Mutations in a minibinder designed against a Kribbella sigma-24 subunit

The target was the RNA polymerase sigma-24 subunit (ECF subfamily) from Kribbella, possibly a single domain of it.

Target sequence: MPTMRSRPSDHAADRRPRHQPSATAAEHLCDTHSAALFSLALALTGDRVRAEGVVVDVISAACSMLSLPDVELRHELSRRTYRRCTAAGPGHASTVGTEEGRQRAALSLVRFGGLDYCETAAVLGLPSPEVARLLNSGLHELVLTPEHPRP

Starting binder sequence: MSEEFSPEEREIILELIRRKNEELIEEFLEEVEEFEEFLKERGYEDDAEIIRALKELVENADPEEKAMAVYVAKQIYEDVYERVMEEEEEEE

This is the structural model for those sequences.
Amino acid sequence: MPTMRSRPSDHAADRRPRHQPSATAAEHLCDTHSAALFSLALALTGDRVRAEGVVVDVISAACSMLSLPDVELRHELSRRTYRRCTAAGPGHASTVGTEEGRQRAALSLVRFGGLDYCETAAVLGLPSPEVARLLNSGLHELVLTPEHPRP
Amino acid sequence: MSEEFSPEEREIILELIRRKNEELIEEFLEEVEEFEEFLKERGYEDDAEIIRALKELVENADPEEKAMAVYVAKQIYEDVYERVMEEEEEEE
Repeated sequence: MPTMRSRPSDHAADRRPRHQPSATAAEHLCDTHSAALFSLALALTGDRVRAEGVVVDVISAACSMLSLPDVELRHELSRRTYRRCTAAGPGHASTVGTEEGRQRAALSLVRFGGLDYCETAAVLGLPSPEVARLLNSGLHELVLTPEHPRP
Repeated sequence: MSEEFSPEEREIILELIRRKNEELIEEFLEEVEEFEEFLKERGYEDDAEIIRALKELVENADPEEKAMAVYVAKQIYEDVYERVMEEEEEEE
């Protein structure tokens, strides 16, 4: 059975001032995933410019994964974002060596990456009960912020 | 095909990321403003105050924190939106 094609011609639609004819796959990845990955990277790095660079790198390397379902793709992109954000390197210290850093990482992987606590544990390299504890402690701090003492 | 996007495509990806983040923030703020007006017109005054606070949270956030602020605000927004829309359907 031949594939049915009912789309009109696109030549009349090219009145836009600029177009990027080779960017269709990049547009899909960015439209679908970039906001979540950027939020994850920003939470992990604390630096907008660094977070942008990480997300560019992660999306740029995603060509071989374009056939994955969006949920699976999000999880893999999130794992790669985490690795790039937490790798020790020149001029940037890892924050996951502290309790607060691990809490932030766990919360961010769940909230922005969509990982469950077992998947998060695998990414962090921690036992699942430890991740459950980190998530419970982190949620408590987000929901209840004592006015006094301060931070 | 290629294992990675080209250097030229990487610059496009950065621009797309920045544009997407700006679009989502702008769309969210417009949606919040429209919903606040709806809530006031329909008599949901306490909810309207909550929604106004979400708008202020996002608008006052530093540029580095706006994406996080929008994410947090959206979860609260959706909770209020779902509850109010269920109440509106029951009145009809």

All structures and binding changes described here were predicted by computer, and none was measured.

1. Bearing E9S and K20N, the binder was predicted to bind far less strongly than its parent sequence, the starting design. Binder Glu9 had only grazed target Ser22, whereas Lys20 had rested against target Asp31. The shorter, uncharged asparagine may have been a poorer partner for that acid, but no reliable complex emerged to show it.

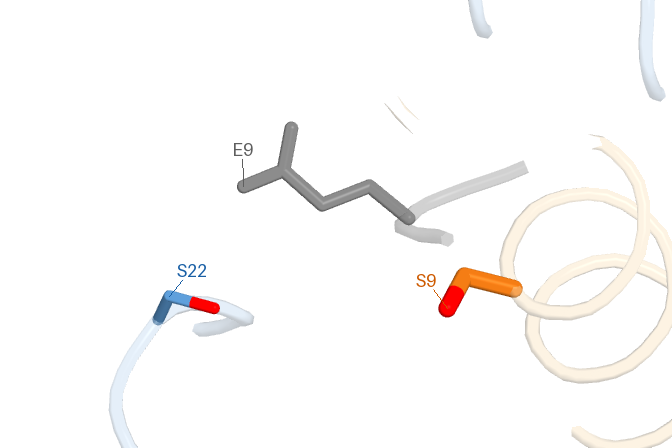
E9S near target Ser22, overlaid on the parent pose, with old side chains in gray, new ones in orange and target residues in blue. The close-ups each come from a single predicted structure, whose polar contacts are dashed; the text follows the consensus of the predictions, so the two can differ.

2. The candidate with F5Q, E9R, L16D and I17F was expected to bind much less tightly than the parent sequence. Binder Phe5 had covered target Ala25, Ala26 and Leu29, Leu16 had met target Glu27 and Cys30, and Ile17 had lain on target Val55 and Val56. With no credible pose, the cause was uncertain, although two hydrophobic residues had turned polar and Asp16 risked repelling target Glu27.

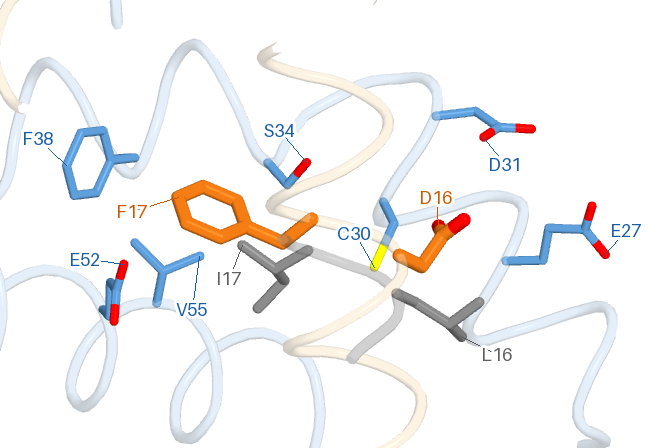
I17F and L16D with target Glu27, Cys30, Asp31 and Val55.

3. The model estimated that E4R, I12M, K20Y and M68K greatly diminished binding. The binder could not be placed with confidence. Of the four replaced residues, only Lys20 had made a substantial contact, so the loss of its positive charge beside target Asp31 was again a plausible, though unisolated, cause.

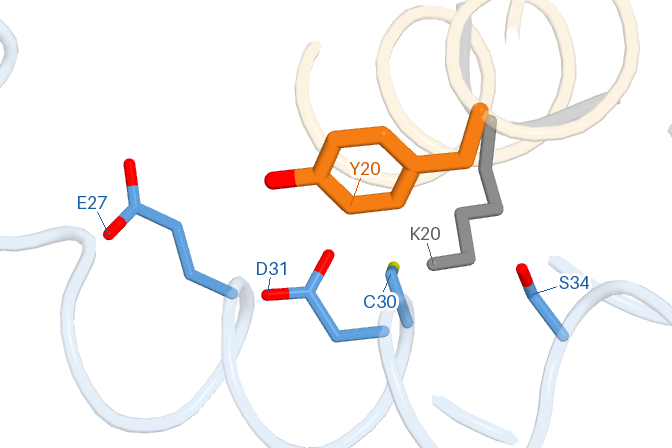
K20Y near target Glu27, Cys30 and Asp31, overlaid on the parent pose.

4. With I13Q and I17M, the predicted interface was much poorer than that of the parent sequence. The two binder isoleucines, a turn apart on helix 1, had together covered target Ala26, Val55, Val56 and Ile59. No dependable pose remained, suggesting that polar glutamine, flexible methionine or both were ill suited to this hydrophobic patch.

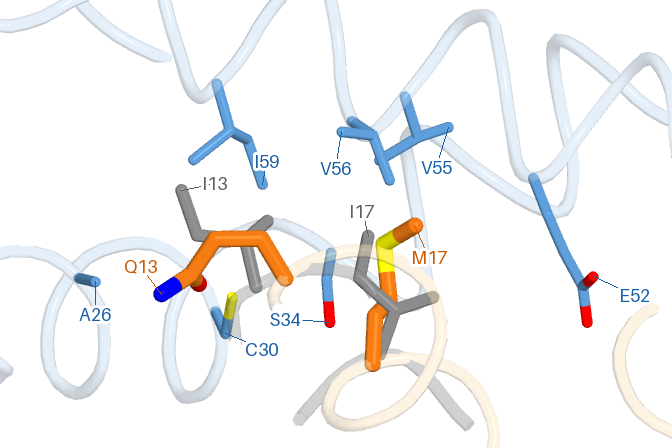
I17M and I13Q near target Ala26, Val55, Val56 and Ile59, overlaid on the parent pose.

5. For I17W with N21W, the computed result was a large loss of binding. Binder Ile17 had sat against the two target valines, and Asn21 against target Phe38. Two tryptophans on one helical face may have been too bulky, although the complex was too uncertain to reveal a clash.

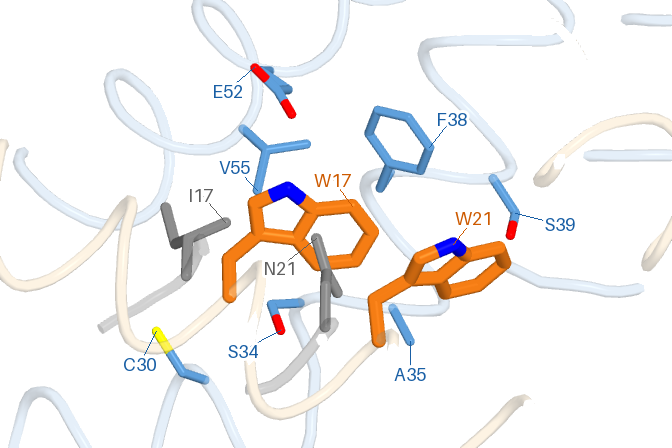
I17W and N21W with target Ser34, Phe38 and Val55.

6. In predicted binding, E9D and N21R made the binder superior to the parent sequence, and both were carried forward. Binder Arg21 kept the contact with target Phe38 and added a salt bridge to target Glu52, while Asp9 made no lasting contact. Arginine probably contributed by offering both a long stem for the ring and a charge for the acid. The pose also shifted: binder Ile17 gained target Ser34 and Ile59, binder Glu64 reached target Arg48, and binder Ala67 left target Phe38.

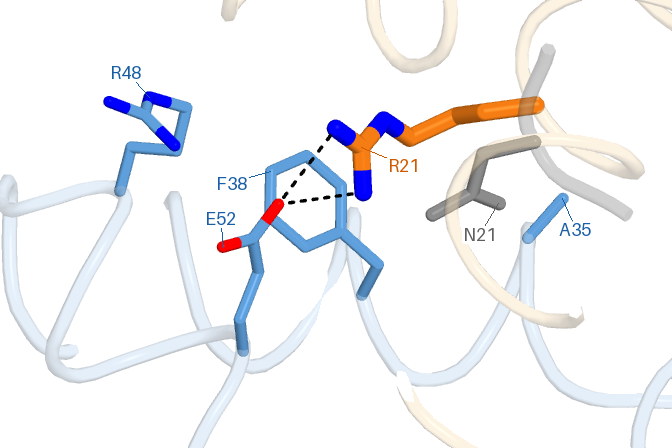
N21R with target Ala35, Phe38, Arg48 and Glu52.

7. Carrying V32A, I50N, Y71F and E78Q, the binder was modelled as binding more strongly, and this candidate became the parent sequence. Only position 71, on helix 3, touched the target consistently, with phenylalanine meeting target Ala35, Ala36 and Phe112 just as tyrosine had. Dropping a hydroxyl may have suited these nonpolar neighbours, but the contacts did not explain the gain, and binder Phe5 even lost target Ser22 and Ala26.

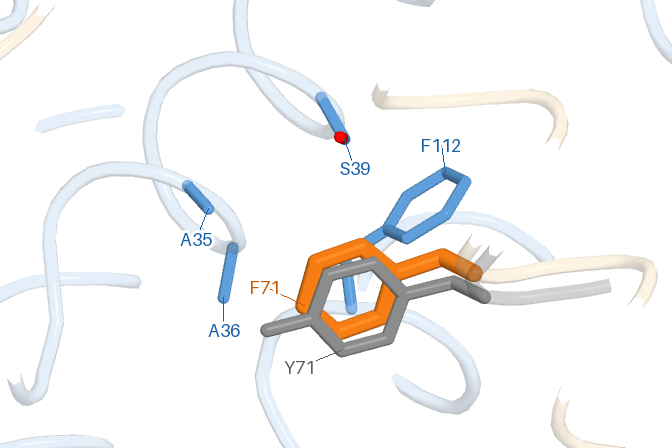
Y71F with target Ala35, Ala36, Ser39 and Phe112.

8. The R21K and A67F candidate was expected to bind far less tightly than the parent sequence. Binder Lys21 retained both target Phe38 and the salt bridge to Glu52, and binder Phe67 also reached that target ring. However, the binder moved, with Phe5 gaining contacts while Ile17 lost target Ser34 and Met68 lost target Ser39. The large ring at position 67 may have displaced the helices, though the lysine could not be excluded as a cause.

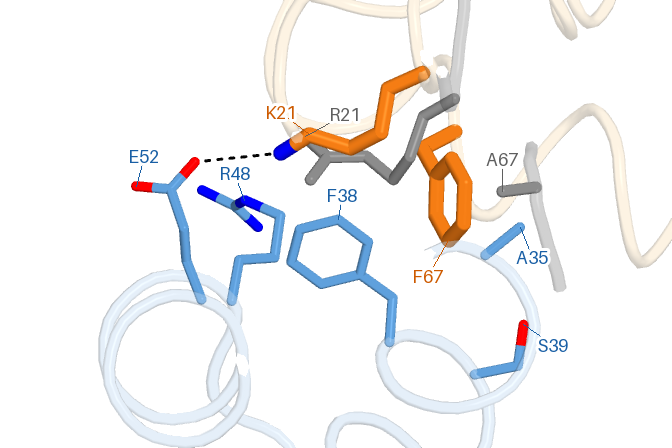
R21K and A67F with target Ala35, Phe38, Ser39 and Glu52.

9. E3Q, E65K, A67L and M68A together were estimated to diminish binding sharply. Binder Met68 had spanned target Ser39, Leu42, Ala43 and Phe112, whereas alanine merely brushed Ser39 and Phe112. This lost hydrophobic packing was a likely contributor. Binder Leu67 gained target Ala35 in a shifted pose, and positions 3 and 65 remained peripheral.

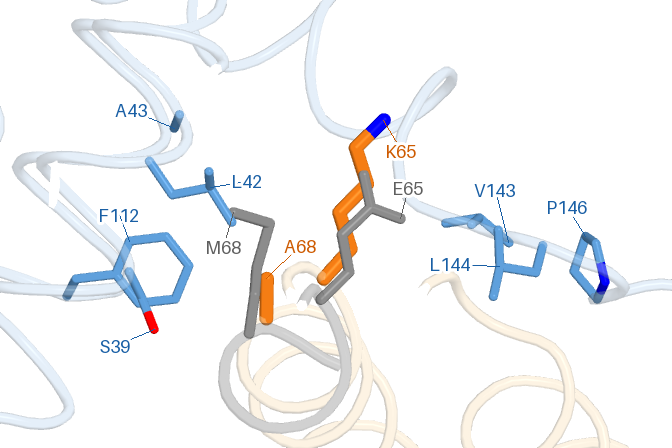
M68A and E65K with target Ser39, Leu42, Ala43 and Phe112.

10. With E3L, R10E, I13L and R21I, the modelled interface was far worse than that of the parent sequence and had no trustworthy pose. Binder Arg10 and Arg21 had formed salt bridges with target Asp57 and Glu52, respectively. Neither replacement could do so, and Glu10 would be expected to repel its former partner. The milder change at position 13 could not be judged separately.

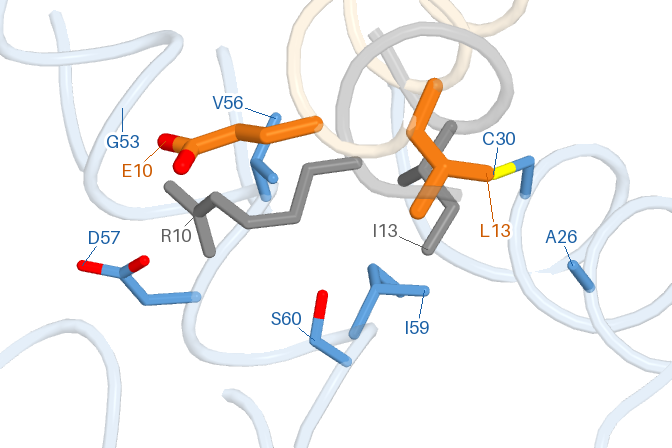
I13L and R10E near target Ala26, Val56, Asp57 and Ile59, overlaid on the parent pose.

11. For I13R, R18A, R19E and F71M, the prediction was a large loss of binding, without a reliable complex. The mutations put a charge at the binder position facing target Val56 and Ile59, removed the salt bridge from binder Arg18 to target Glu52, and replaced the ring beside target Phe112. Any of these could have mattered, whereas binder Arg19 had made no persistent contact.

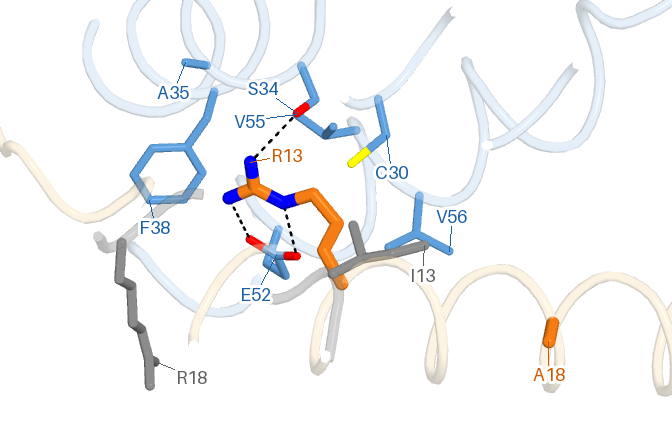
I13R and R18A with target Phe38, Glu52, Val55 and Val56.

12. In computed binding, A67I and Q75E made the candidate superior to the parent sequence, and both were retained. Binder Ala67 had scarcely reached target Ser39, but isoleucine nestled against target Ala35 and Phe38, a pair that neither phenylalanine nor leucine had bridged. At binder position 75, a hydrogen bond to target Arg111 became a salt bridge. Both changes were chemically plausible gains, and their shares could not be separated.

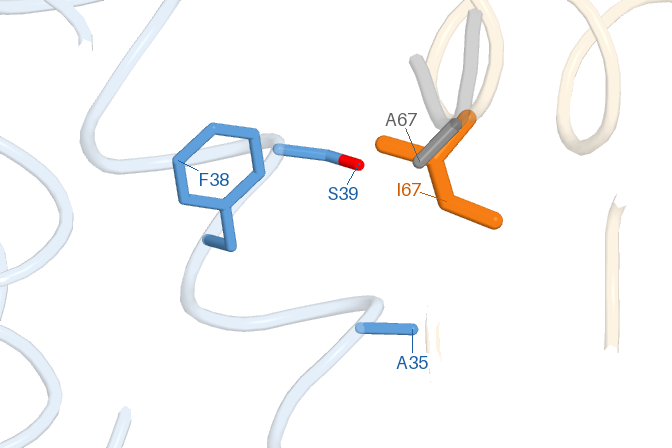
A67I with target Ala35, Phe38 and Ser39.

13. Bearing E4D and M68I, the binder was predicted to bind with about unchanged strength, so the parent sequence was kept. Binder Asp4 gave up a marginal contact with target Ser60. Binder Ile68 lost target Ala43 but held Ser39, Leu42 and Phe112, and a shift brought binder Phe71 onto target Ser39. Isoleucine apparently preserved enough of the packing that alanine had forfeited.

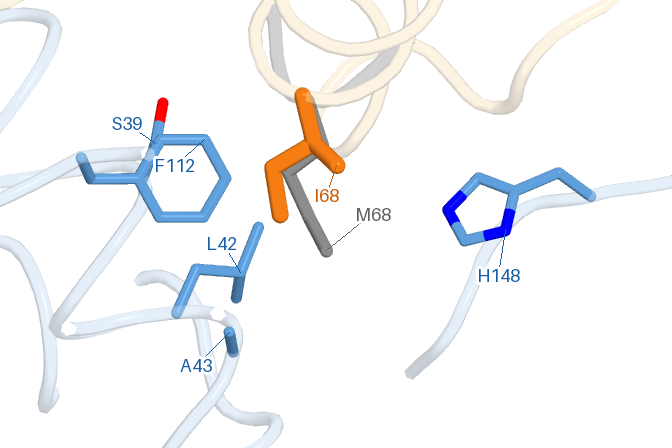
M68I with target Ser39, Leu42, Ala43 and Phe112, the parent binder overlaid on the new pose.

14. The E4D and I13E candidate was expected to bind less tightly than the parent sequence. Binder Glu13 still touched target Ala26 and Val56 and gained a hydrogen bond to Ser60, but the pose shifted and both it and binder Ile17 lost target Ile59. Since E4D had appeared tolerated in the preceding candidate, the likelier cause was a charge placed on this hydrophobic patch.

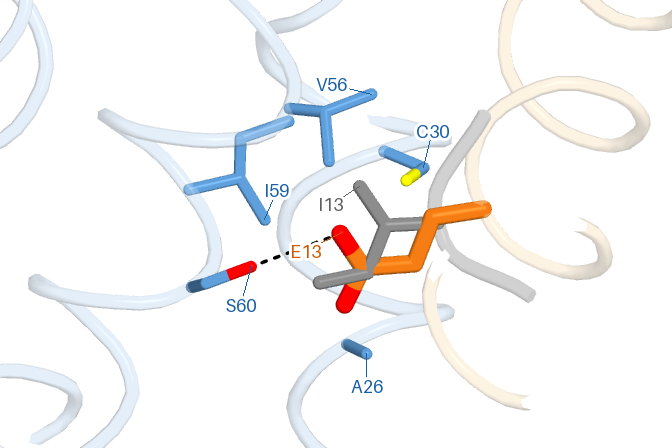
I13E with target Ala26, Val56, Ile59 and Ser60.

15. The model estimated that E4L, I17V, R21L and E65H greatly weakened binding. In a shifted pose, the smaller binder Val17 kept target Ser34 and Val55 but lost Val56 and Ile59. Binder Leu21 lay against target Ala35 and Phe38 but could form no salt bridge to Glu52. These losses probably outweighed the new packing, including that of binder His65 on target Leu42.

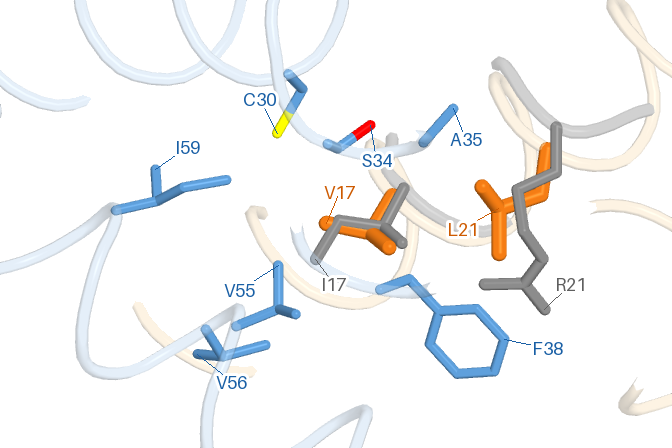
I17V and R21L with target Phe38, Val55, Val56 and Ile59.

The best design overall was candidate 12, which combined E9D, N21R, V32A, I50N, A67I, Y71F, Q75E and E78Q. It was predicted to bind far better than the starting design, with a confidently modelled interface.

Final binder sequence: MSEEFSPEDREIILELIRRKREELIEEFLEEAEEFEEFLKERGYEDDAENIRALKELVENADPEEKIMAVFVAKEIYQDVYERVMEEEEEEE

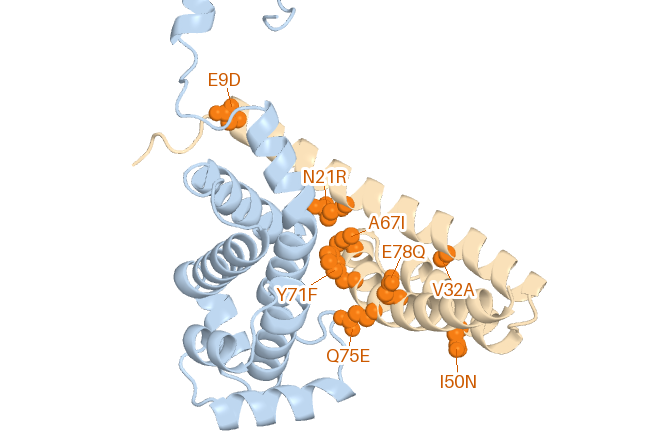
The final complex, with the target in pale blue, the binder in pale orange and side chains that differ from the start as orange spheres.

Although most mutations were tested in groups, the predictions favored two hydrophobic contact areas flanked by complementary charges. On binder helix 1, they favored isoleucines at positions 13 and 17 against target Ala26, Val55, Val56 and Ile59, with Leu14 and Leu16 alongside. The basic residues Arg10, Arg18, Lys20 and Arg21 faced target Asp57, Glu52 and Asp31, and Arg21 also lay against target Phe38.

On binder helix 3, the predictions favored isoleucine at 67 against target Ala35 and Phe38, methionine or isoleucine at 68 against target Leu42 and Phe112, and phenylalanine at 71 against target Ala35, Ala36 and Phe112. Binder Glu64 and Glu75 paired with target Arg48 and Arg111. The changes to avoid, judging from the candidates predicted to bind worse, were polar or charged residues at 13, larger or smaller side chains at 17, an aromatic ring at 67, truncation at 68, and loss of the positive charges facing the target's acidic residues.